Engineer: What surface does the binder cover on non-symbiotic hemoglobin 2 from Brachionus plicatilis?

The target sequence is: MGSCSSTDLIDKHDQNSLLSTSDIILLRNSWREIVHQGQEKFAVEFMVRLFTIYPNFKHLWWFLKDVNTEENLRNNSQVLVHGQKMFDAIDKSIYSLEDINSCCFALINLGRIHFKIGVREEHFKLTLNLKPIYEVLTMTLADGLGENFDNKTKNCWKKFLTFIECQMKIGFEKN

The starting design, a 64-residue minibinder, is: SAKEEFEELQKAMMKLHNDPTPEAKQAVLDSVEKIEKYPEEERSKMVGKMGFFYIFLYLFALLN

In silico complex, binder last:
């Protein structure tokens, strides 16, 4: 009975916001365009923005604690590596929507795995709360898509990240 | 020790990300099972204390 509790990410329709077939198509088409334009540059810009707007995220990457300017972040090889890992994870997550029931079970299990290794509420606000990721990612997508990043597309990405967060929280909270 | 097991988990996750095989995925899952056997307080402190790369971003790779 996995009803999803709203988080700070969703402000209106979180309890009834399911990914439709048209949402998935729009999500994949917009993502494919970003990958086509150059995944690496967007991955770097995403990480730079994340650490600039949300400096507390930099503490999760303790090896970056002394890297303090946008220029130095942009030139840091570990920023590129971790940005690519994040974008690869996004890519795999979008692909997994082909079988949404299987995707749900995988995400619930992923939440359970987080709990098993000792992730707790004190880590939660920076690891399983996806609002900072959503905000920074949509800025980055807007850069690449320009006028094609309309409100429909932005809402589709909000629904996608909300879906991920909700499924992971179910697994995290239920054992 | 719990520290050694968390270091092994990190290594397994890096291998899975770089070479996503069923064997690499199973190694991550096996490492999680070993960590789960340690006391809850010890696990939670290791997650916070080691600056462990908060790891849901990389565990998306388990969504193969």
């Amino acid at each position: 009975m996995g009803s999803c509790s709203s988080t700070d990410l969703i402000d209106k329709h979180d309890q009834n916001s399911l990914l439709s077939t048209s949402d998935i198509i729009l999500l994949r088409n917009s993502w494919r365009e970003i990958v086509h334009q150059g995944q690496e540059k967007f991955a770097v810009e995403f990480m730079v923005r994340l650490f600039t707007i949300y400096p507390n995220f930099k503490h999760l990457w303790w090896f970056l604690k002394d890297v303090n300017t946008e220029e130095n972040l942009r030139n840091n090889s570990q920023v590129l590596v971790h940005g690519q890992k994040m974008f690869d994870a996004i890519d795999k997550s979008i692909y997994s929507l082909e079988d949404i029931n299987s995707c749900c079970f995988a995400l619930i299990n992923l939440g359970r795995i987080h709990f098993k290794i000792g992730v707790r509420e004190e880590h939660f606000k920076l690891t399983l709360n996806l609002k900072p990721i959503y905000e920074v990612l949509t800025m980055t997508l807007a850069d690449g898509l320009g006028e094609n990043f309309d409100n429909k597309t932005k809402n589709c990405w909000k629904k996608f990240l909300t879906f991920i967060e909700c499924q992971m929280k179910i697994g995290f909270e239920k054992n | 020790s719990a520290k050694e097991e968390f270091e092994e988990l990190q290594k397994a996750m890096m291998k899975l990300h770089n070479d996503p095989t069923p064997e690499a995925k199973q190694a991550v899952l096996d490492s999680v099972e070993k960590i789960e056997k340690y006391p809850e307080e010890e696990r939670s402190k290791m997650v916070g204390k080691m600056g462990f790369f908060y790891i849901f971003l990389y565990l998306f790779a388990l969504l193969n």

Analyst: It covers a mostly helical surface that includes the target's nonpolar W61, L107, L110, I113 and I117 and its charged K85, K116 and R120. All four binder helices make contact. Every structure and binding effect discussed here is a computed prediction, not a laboratory measurement.

Engineer: Each trial makes substitutions in the best binder so far, the baseline. Does binding survive I55→K intact?

Analyst: Yes, predicted binding is about the same, and the starting design remains the baseline. On helix 4, the isoleucine only grazes target H114, and the lysine only grazes target L60. A position so lightly engaged can probably accommodate a charge.

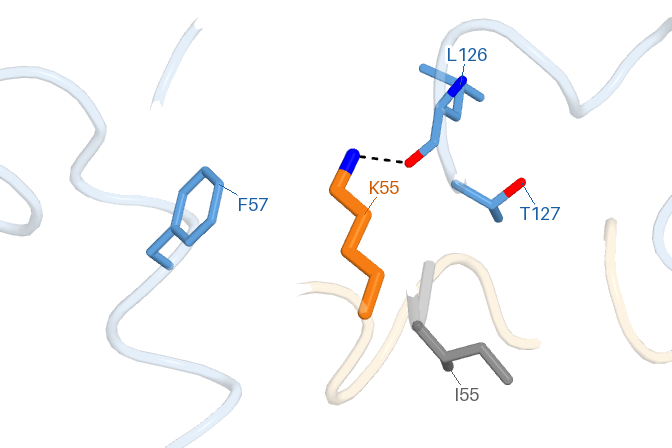
I55→K is shown with target F57, L126 and T127, with the old side chain gray, the new one orange and target residues blue. Here and below, any dashes link polar atoms that lie close in one sampled model; a bond that most other predictions lack is treated as absent in the text.

Engineer: Should F6→V, R43→M, L57→A and L59→E together be considered a gain-of-binding variant?

Analyst: No, predicted binding falls sharply, with no reliable pose. In the baseline, binder F6 and R43 rest against target I117, and R43 hydrogen-bonds to the backbone of target K116. Binder L59 meets target L110, while binder L57 has no consistent partner. Losing that hydrogen bond or putting a carboxylate beside a leucine could be costly, but the effects cannot be separated.

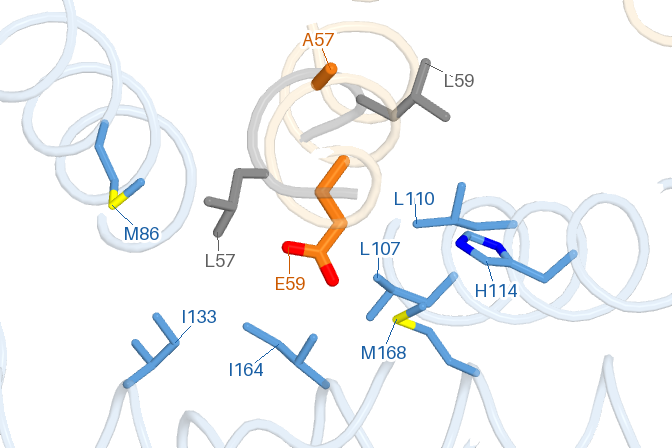
L59→E and L57→A are shown with target residues including M86, L107, L110 and H114.

Engineer: Does G48→H with L63→M weaken or strengthen the association with the target?

Analyst: It is predicted to do neither, so the baseline stays. Binder position 48, on helix 3, skims target H123 with either residue. On helix 4, L63 sits against target L107, whereas the methionine only brushes target A106 and I113. That leucine contact appears dispensable here.

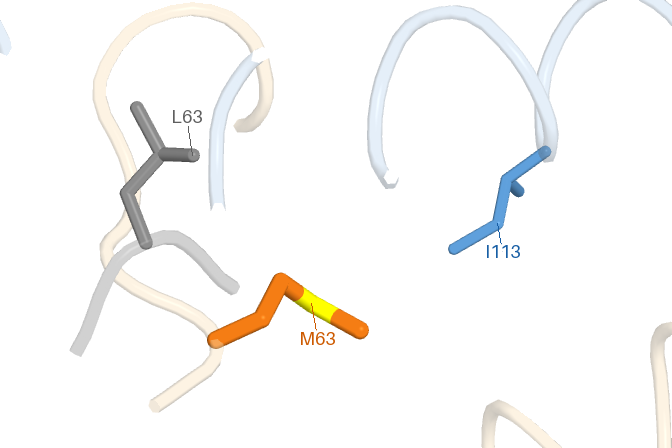
L63→M is shown with target I113.

Engineer: Does binding survive L9→D and R43→E intact?

Analyst: No, it weakens greatly in the prediction, and the binder cannot be placed with confidence. L9 on helix 1 and R43 on helix 3 both lie against target I117 in the baseline. Glutamate might seem a better neighbor for target R120 than arginine, but the pair would bring two carboxylates to a hydrophobic side chain, which probably outweighs any attraction.

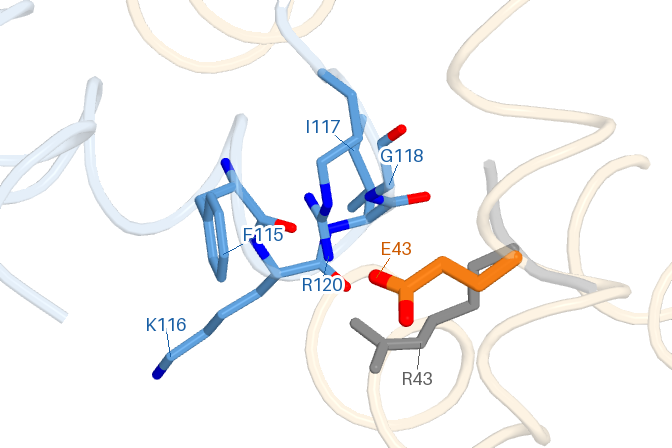
R43→E is overlaid on the earlier pose, with target K116, I117 and R120.

Engineer: Is the combination of R43→F, L59→A, A61→V and L62→I a gain-of-binding variant?

Analyst: No, the predicted loss is large, again without a dependable pose. Phenylalanine cannot reproduce the arginine side chain's hydrogen bond to the target K116 backbone, and alanine offers target L110 less surface than leucine. In the baseline, binder A61 has no stable contact, and L62 only skims target L110 and I113. All three variants without a pose replace R43, which suggests that it matters, though none changes it alone.

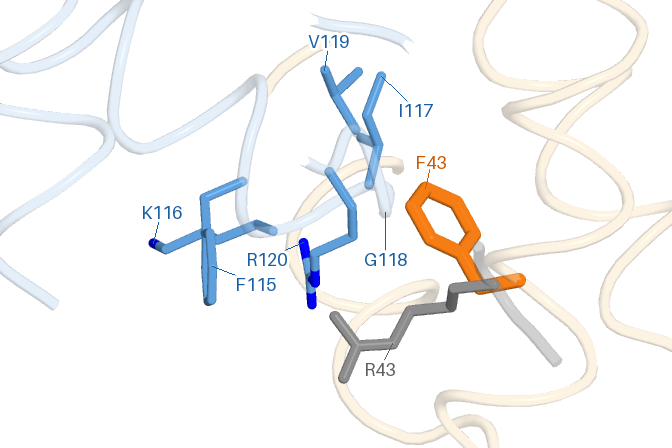
R43→F is overlaid on the earlier pose, with target F115 through R120.

Engineer: Does S44→K weaken or strengthen the association?

Analyst: It strengthens the predicted association and becomes the baseline. The short serine on helix 3 hardly reaches target G118, E122 and H123. Lysine lies along target R120, forms a salt bridge with E122 and makes a backbone hydrogen bond to H123. Its length and charged tip plausibly suit this patch. The pose also shifts, bringing binder F53 onto target T127 and binder Y54 onto target W61.

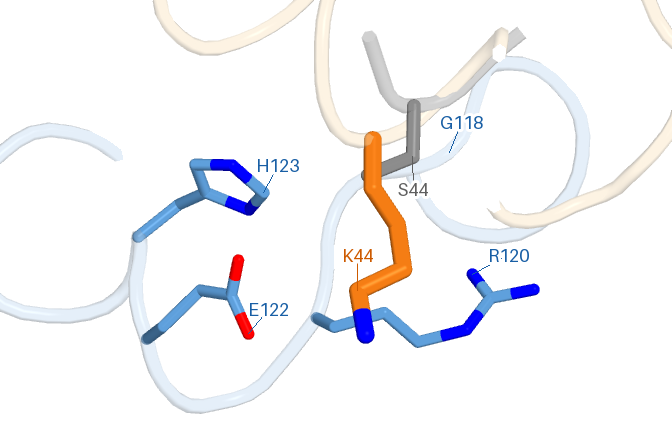
S44→K is shown with target G118, R120, E122 and H123.

Engineer: With K44 carried forward, does binding survive L9→R and N64→D intact?

Analyst: No, modelled binding is far weaker. Binder L9 only grazes target I117 in this baseline, and arginine presses against it. The binder's last residue trades a faint contact with target A106 for one with K92. As the pose moves, binder F52 gains packing, but F53 loses target T127 and Y54 loses target L60 and W61. Those losses, or a charge beside I117, may be responsible.

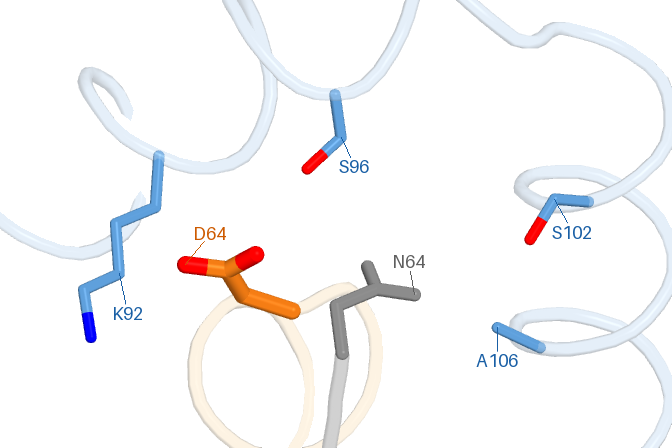
N64→D is shown with target K92, S96, S102 and A106.

Engineer: Do Q10→R, V47→I, G48→K and A61→L amount to a gain of binding?

Analyst: No, they lose predicted binding. Binder V47 fits against target I117, G118, V119 and H123, while isoleucine keeps only the first three. The other substituted positions keep their contacts. Binder K44 also loses its backbone hydrogen bond, and F53 and Y54 lose some packing. The extra carbon at position 47 may disturb a close fit, though it is not tested alone.

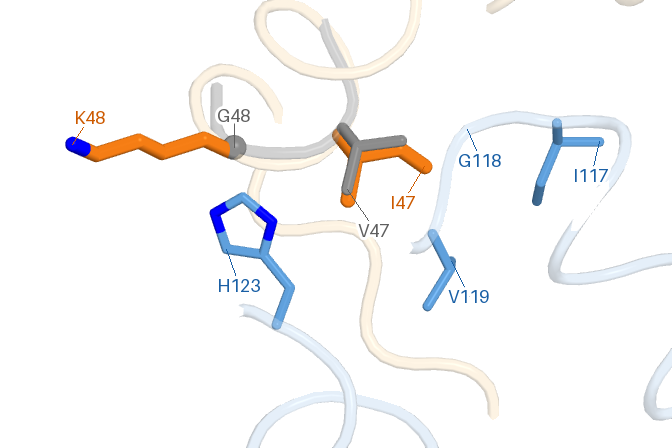
V47→I and G48→K are shown with target I117, G118, V119 and H123.

Engineer: Does K44→H weaken or strengthen the association?

Analyst: It is predicted to weaken it, so lysine stays. Histidine touches target R120, E122 and H123 and hydrogen-bonds to E122 and the G118 backbone. However, the salt bridge and the backbone hydrogen bond to H123 disappear, and the shifted pose costs binder F53 and Y54 some packing. A shorter, mostly neutral side chain seems a poorer partner for E122.

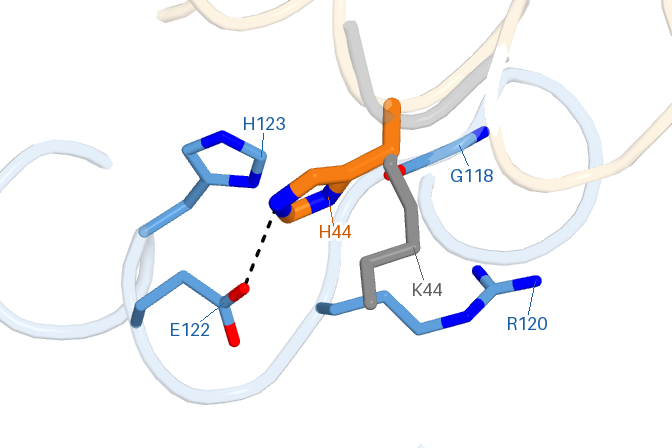
K44→H is shown with target G118, R120, E122 and H123.

Engineer: Does binding survive V32→P intact?

Analyst: Yes, computed binding is about level, and the baseline is unchanged. Proline can strain a helix, yet here on helix 2 it touches target I113, K116 and I117, as valine does. In the shifted pose, binder E33 gains a salt bridge with target K116, while binder Y54 leaves target L60 and W61. These changes may offset each other.

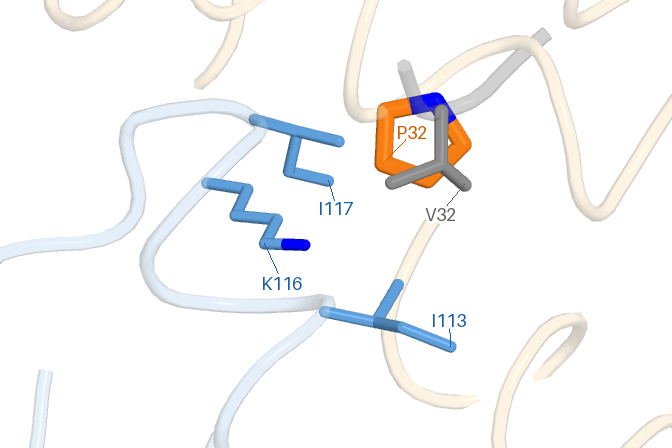
V32→P is shown with target I113, K116 and I117.

Engineer: Should H17→F with Y54→K be considered a gain-of-binding variant?

Analyst: Yes, the predicted gain is large, and both join the baseline. On helix 1, phenylalanine keeps histidine's contact with target K85 and adds H82. On helix 4, lysine preserves tyrosine's packing against target L60 and W61 and adds a hydrogen bond to the L60 backbone, a natural use of a hydrocarbon stem ending in an amine.

The pose shifts too. Binder N18 gains a backbone hydrogen bond to target K85, and binder L29 and K44 settle against target I113 and H123 respectively, although F53 leaves target T127. Neither substitution can take sole credit.

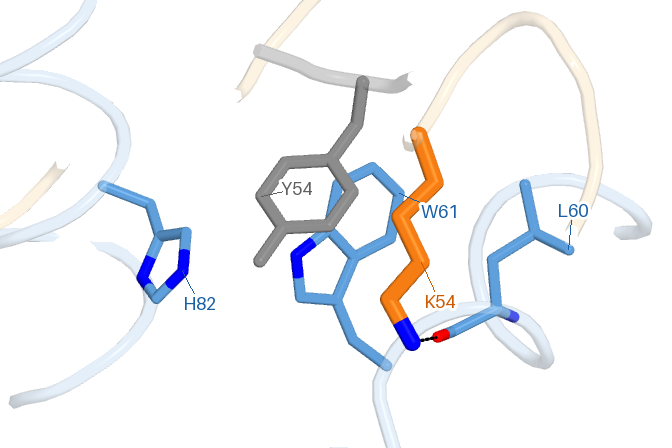
Y54→K is shown with target L60, W61 and H82.

Engineer: Does E36→D weaken or strengthen that baseline's association?

Analyst: Neither, in the prediction, so it is not kept. Both acidic residues lean on target K116 from helix 2, suggesting that the shorter one suffices. Binder E33 gains a salt bridge with K116 and binder I55 meets target I117, without evident benefit.

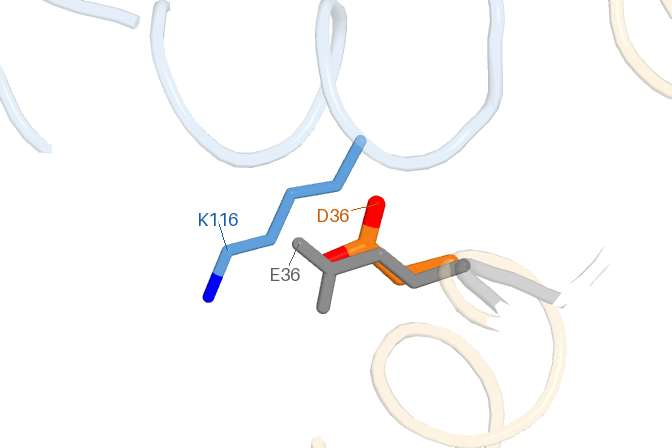
E36→D is shown with target K116.

Engineer: Does binding survive F17→L intact?

Analyst: Yes, it is expected to hold, and the baseline keeps phenylalanine. Leucine retains target H82 and K85 and adds V81. Binder M14 gains packing, while N18 loses its hydrogen bond and L29 and F52 lose some packing. An aromatic ring appears unnecessary at position 17.

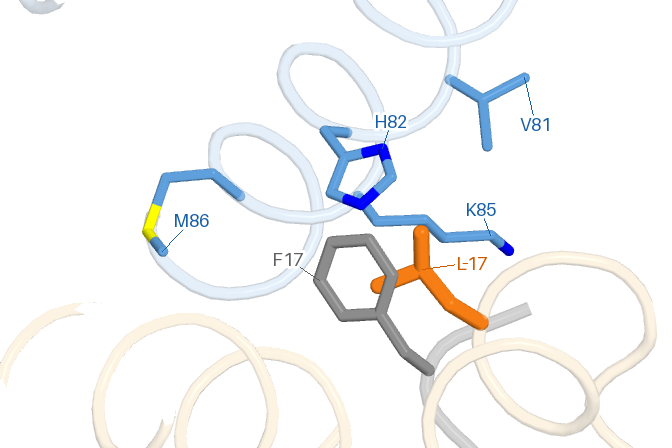
F17→L is shown with target V81, H82, K85 and M86.

Engineer: Do R43→K, K54→F, L57→N and L62→R make a gain-of-binding variant?

Analyst: No, predicted binding drops steeply. Binder K43 still touches target I117 but lacks arginine's hydrogen bond to the K116 backbone. Binder F54 meets target W61 and I133 but loses the bond to the L60 backbone. Asparagine at 57 exchanges leucine's packing against target W61 and M86 for glancing contacts, and arginine at 62 puts a positive charge near target K92. Any of these could contribute, as could the shifted pose.

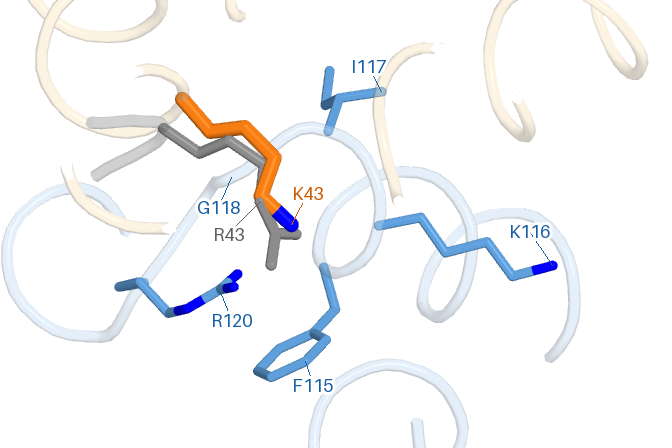
R43→K is shown with target residues including K116, I117 and R120.

Engineer: Do M14→Q, E36→Q, M46→Q and L63→V weaken or strengthen the association?

Analyst: They strengthen the modelled association, and all four enter the baseline. Binder positions 14 and 46 have no persistent target contact before or after, and position 36 stays against target K116. Valine at 63 keeps target L110 but gives up A106 and L107, while binder F60 now reaches L107. The smaller residue may make room for that ring, but the contacts do not clearly explain the gain.

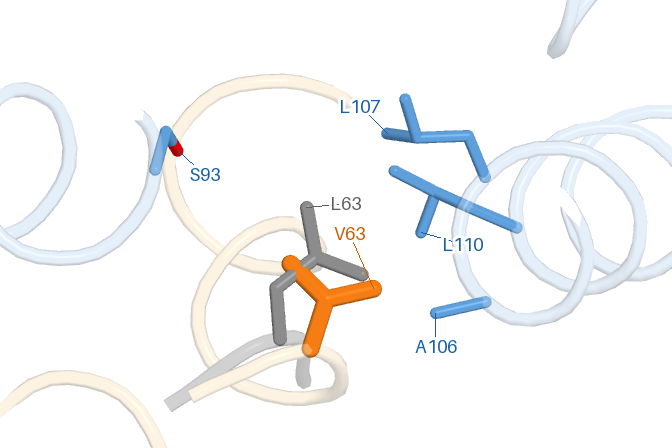
L63→V is shown with target S93, A106, L107 and L110.

Engineer: Does binding survive F6→L and V47→I intact?

Analyst: No, it is predicted to weaken. Leucine at 6 loses phenylalanine's contact with target I117, and isoleucine at 47 again lacks target H123. Binder I55 gains target V119, but L29 leaves target I113 and Y58 leaves target W61. Both substitutions keep the side chain hydrophobic, so size and shape probably matter at one or both positions.

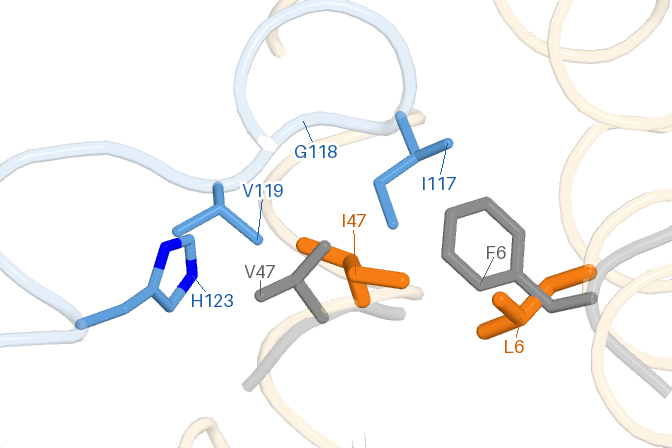
V47→I and F6→L are shown with target I117, G118, V119 and H123.

Engineer: Should Q36→R with K54→R be considered a gain-of-binding variant?

Analyst: No, it shows a large predicted loss. Binder R36 still touches target K116 but brings like charges together. Binder R54 keeps the hydrogen bond to the target L60 backbone yet loses W61. Binder Y58 also loses W61, F53 loses target L60, and K44 loses its backbone hydrogen bond. Repulsion at 36 and a bulkier tip at 54 are both plausible causes.

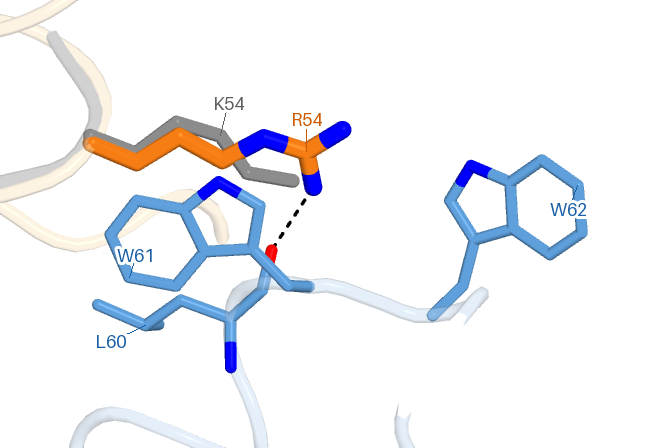
K54→R is shown with target L60, W61 and W62.

Engineer: Which design is best overall?

Analyst: The one carrying M14→Q, H17→F, E36→Q, S44→K, M46→Q, Y54→K and L63→V. Its predicted binding is far better than the starting design's, and its interface is modelled with confidence.

Its sequence is: SAKEEFEELQKAMQKLFNDPTPEAKQAVLDSVEKIQKYPEEERKKQVGKMGFFKIFLYLFALVN

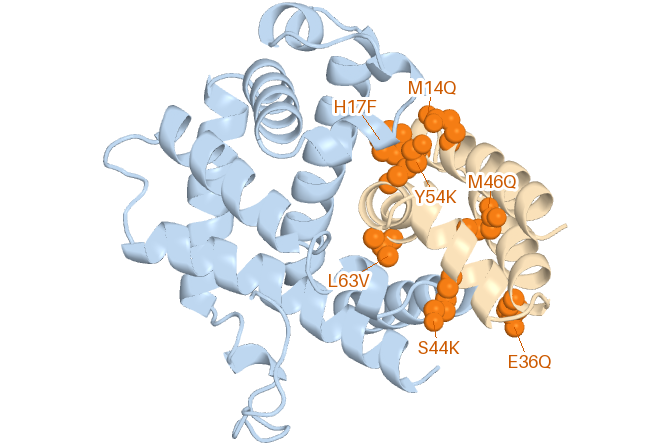
The final complex is shown with the target pale blue, the binder pale orange and the side chains that differ from the start as orange spheres.

Engineer: What does this target want from a binder?

Analyst: The predictions favor hydrophobic cover around target I113 and I117, supplied by binder F6, L9, L29, V32, I35 and V47. On helix 4, binder F52, F53, F56, L57 and F60 spread large nonpolar side chains across the site, and Y58 hydrogen-bonds to target W61 and H82, although most of these are never varied. At binder position 17, phenylalanine or leucine suits target H82 and K85.

They also favor long, positively charged binder side chains with specific partners: R43 for the target K116 backbone, K44 for target E122, and K54 for the target L60 backbone and W61. Only the preference at 44 comes from single substitutions.

The predictions disfavor histidine in place of K44. Less certainly, because these come in combinations, they disfavor replacing binder R43 or K54, shrinking F6, enlarging V47, putting charge at 9 or 59, making 57 small or polar, and placing arginine at 36 or 62, beside the target's lysines.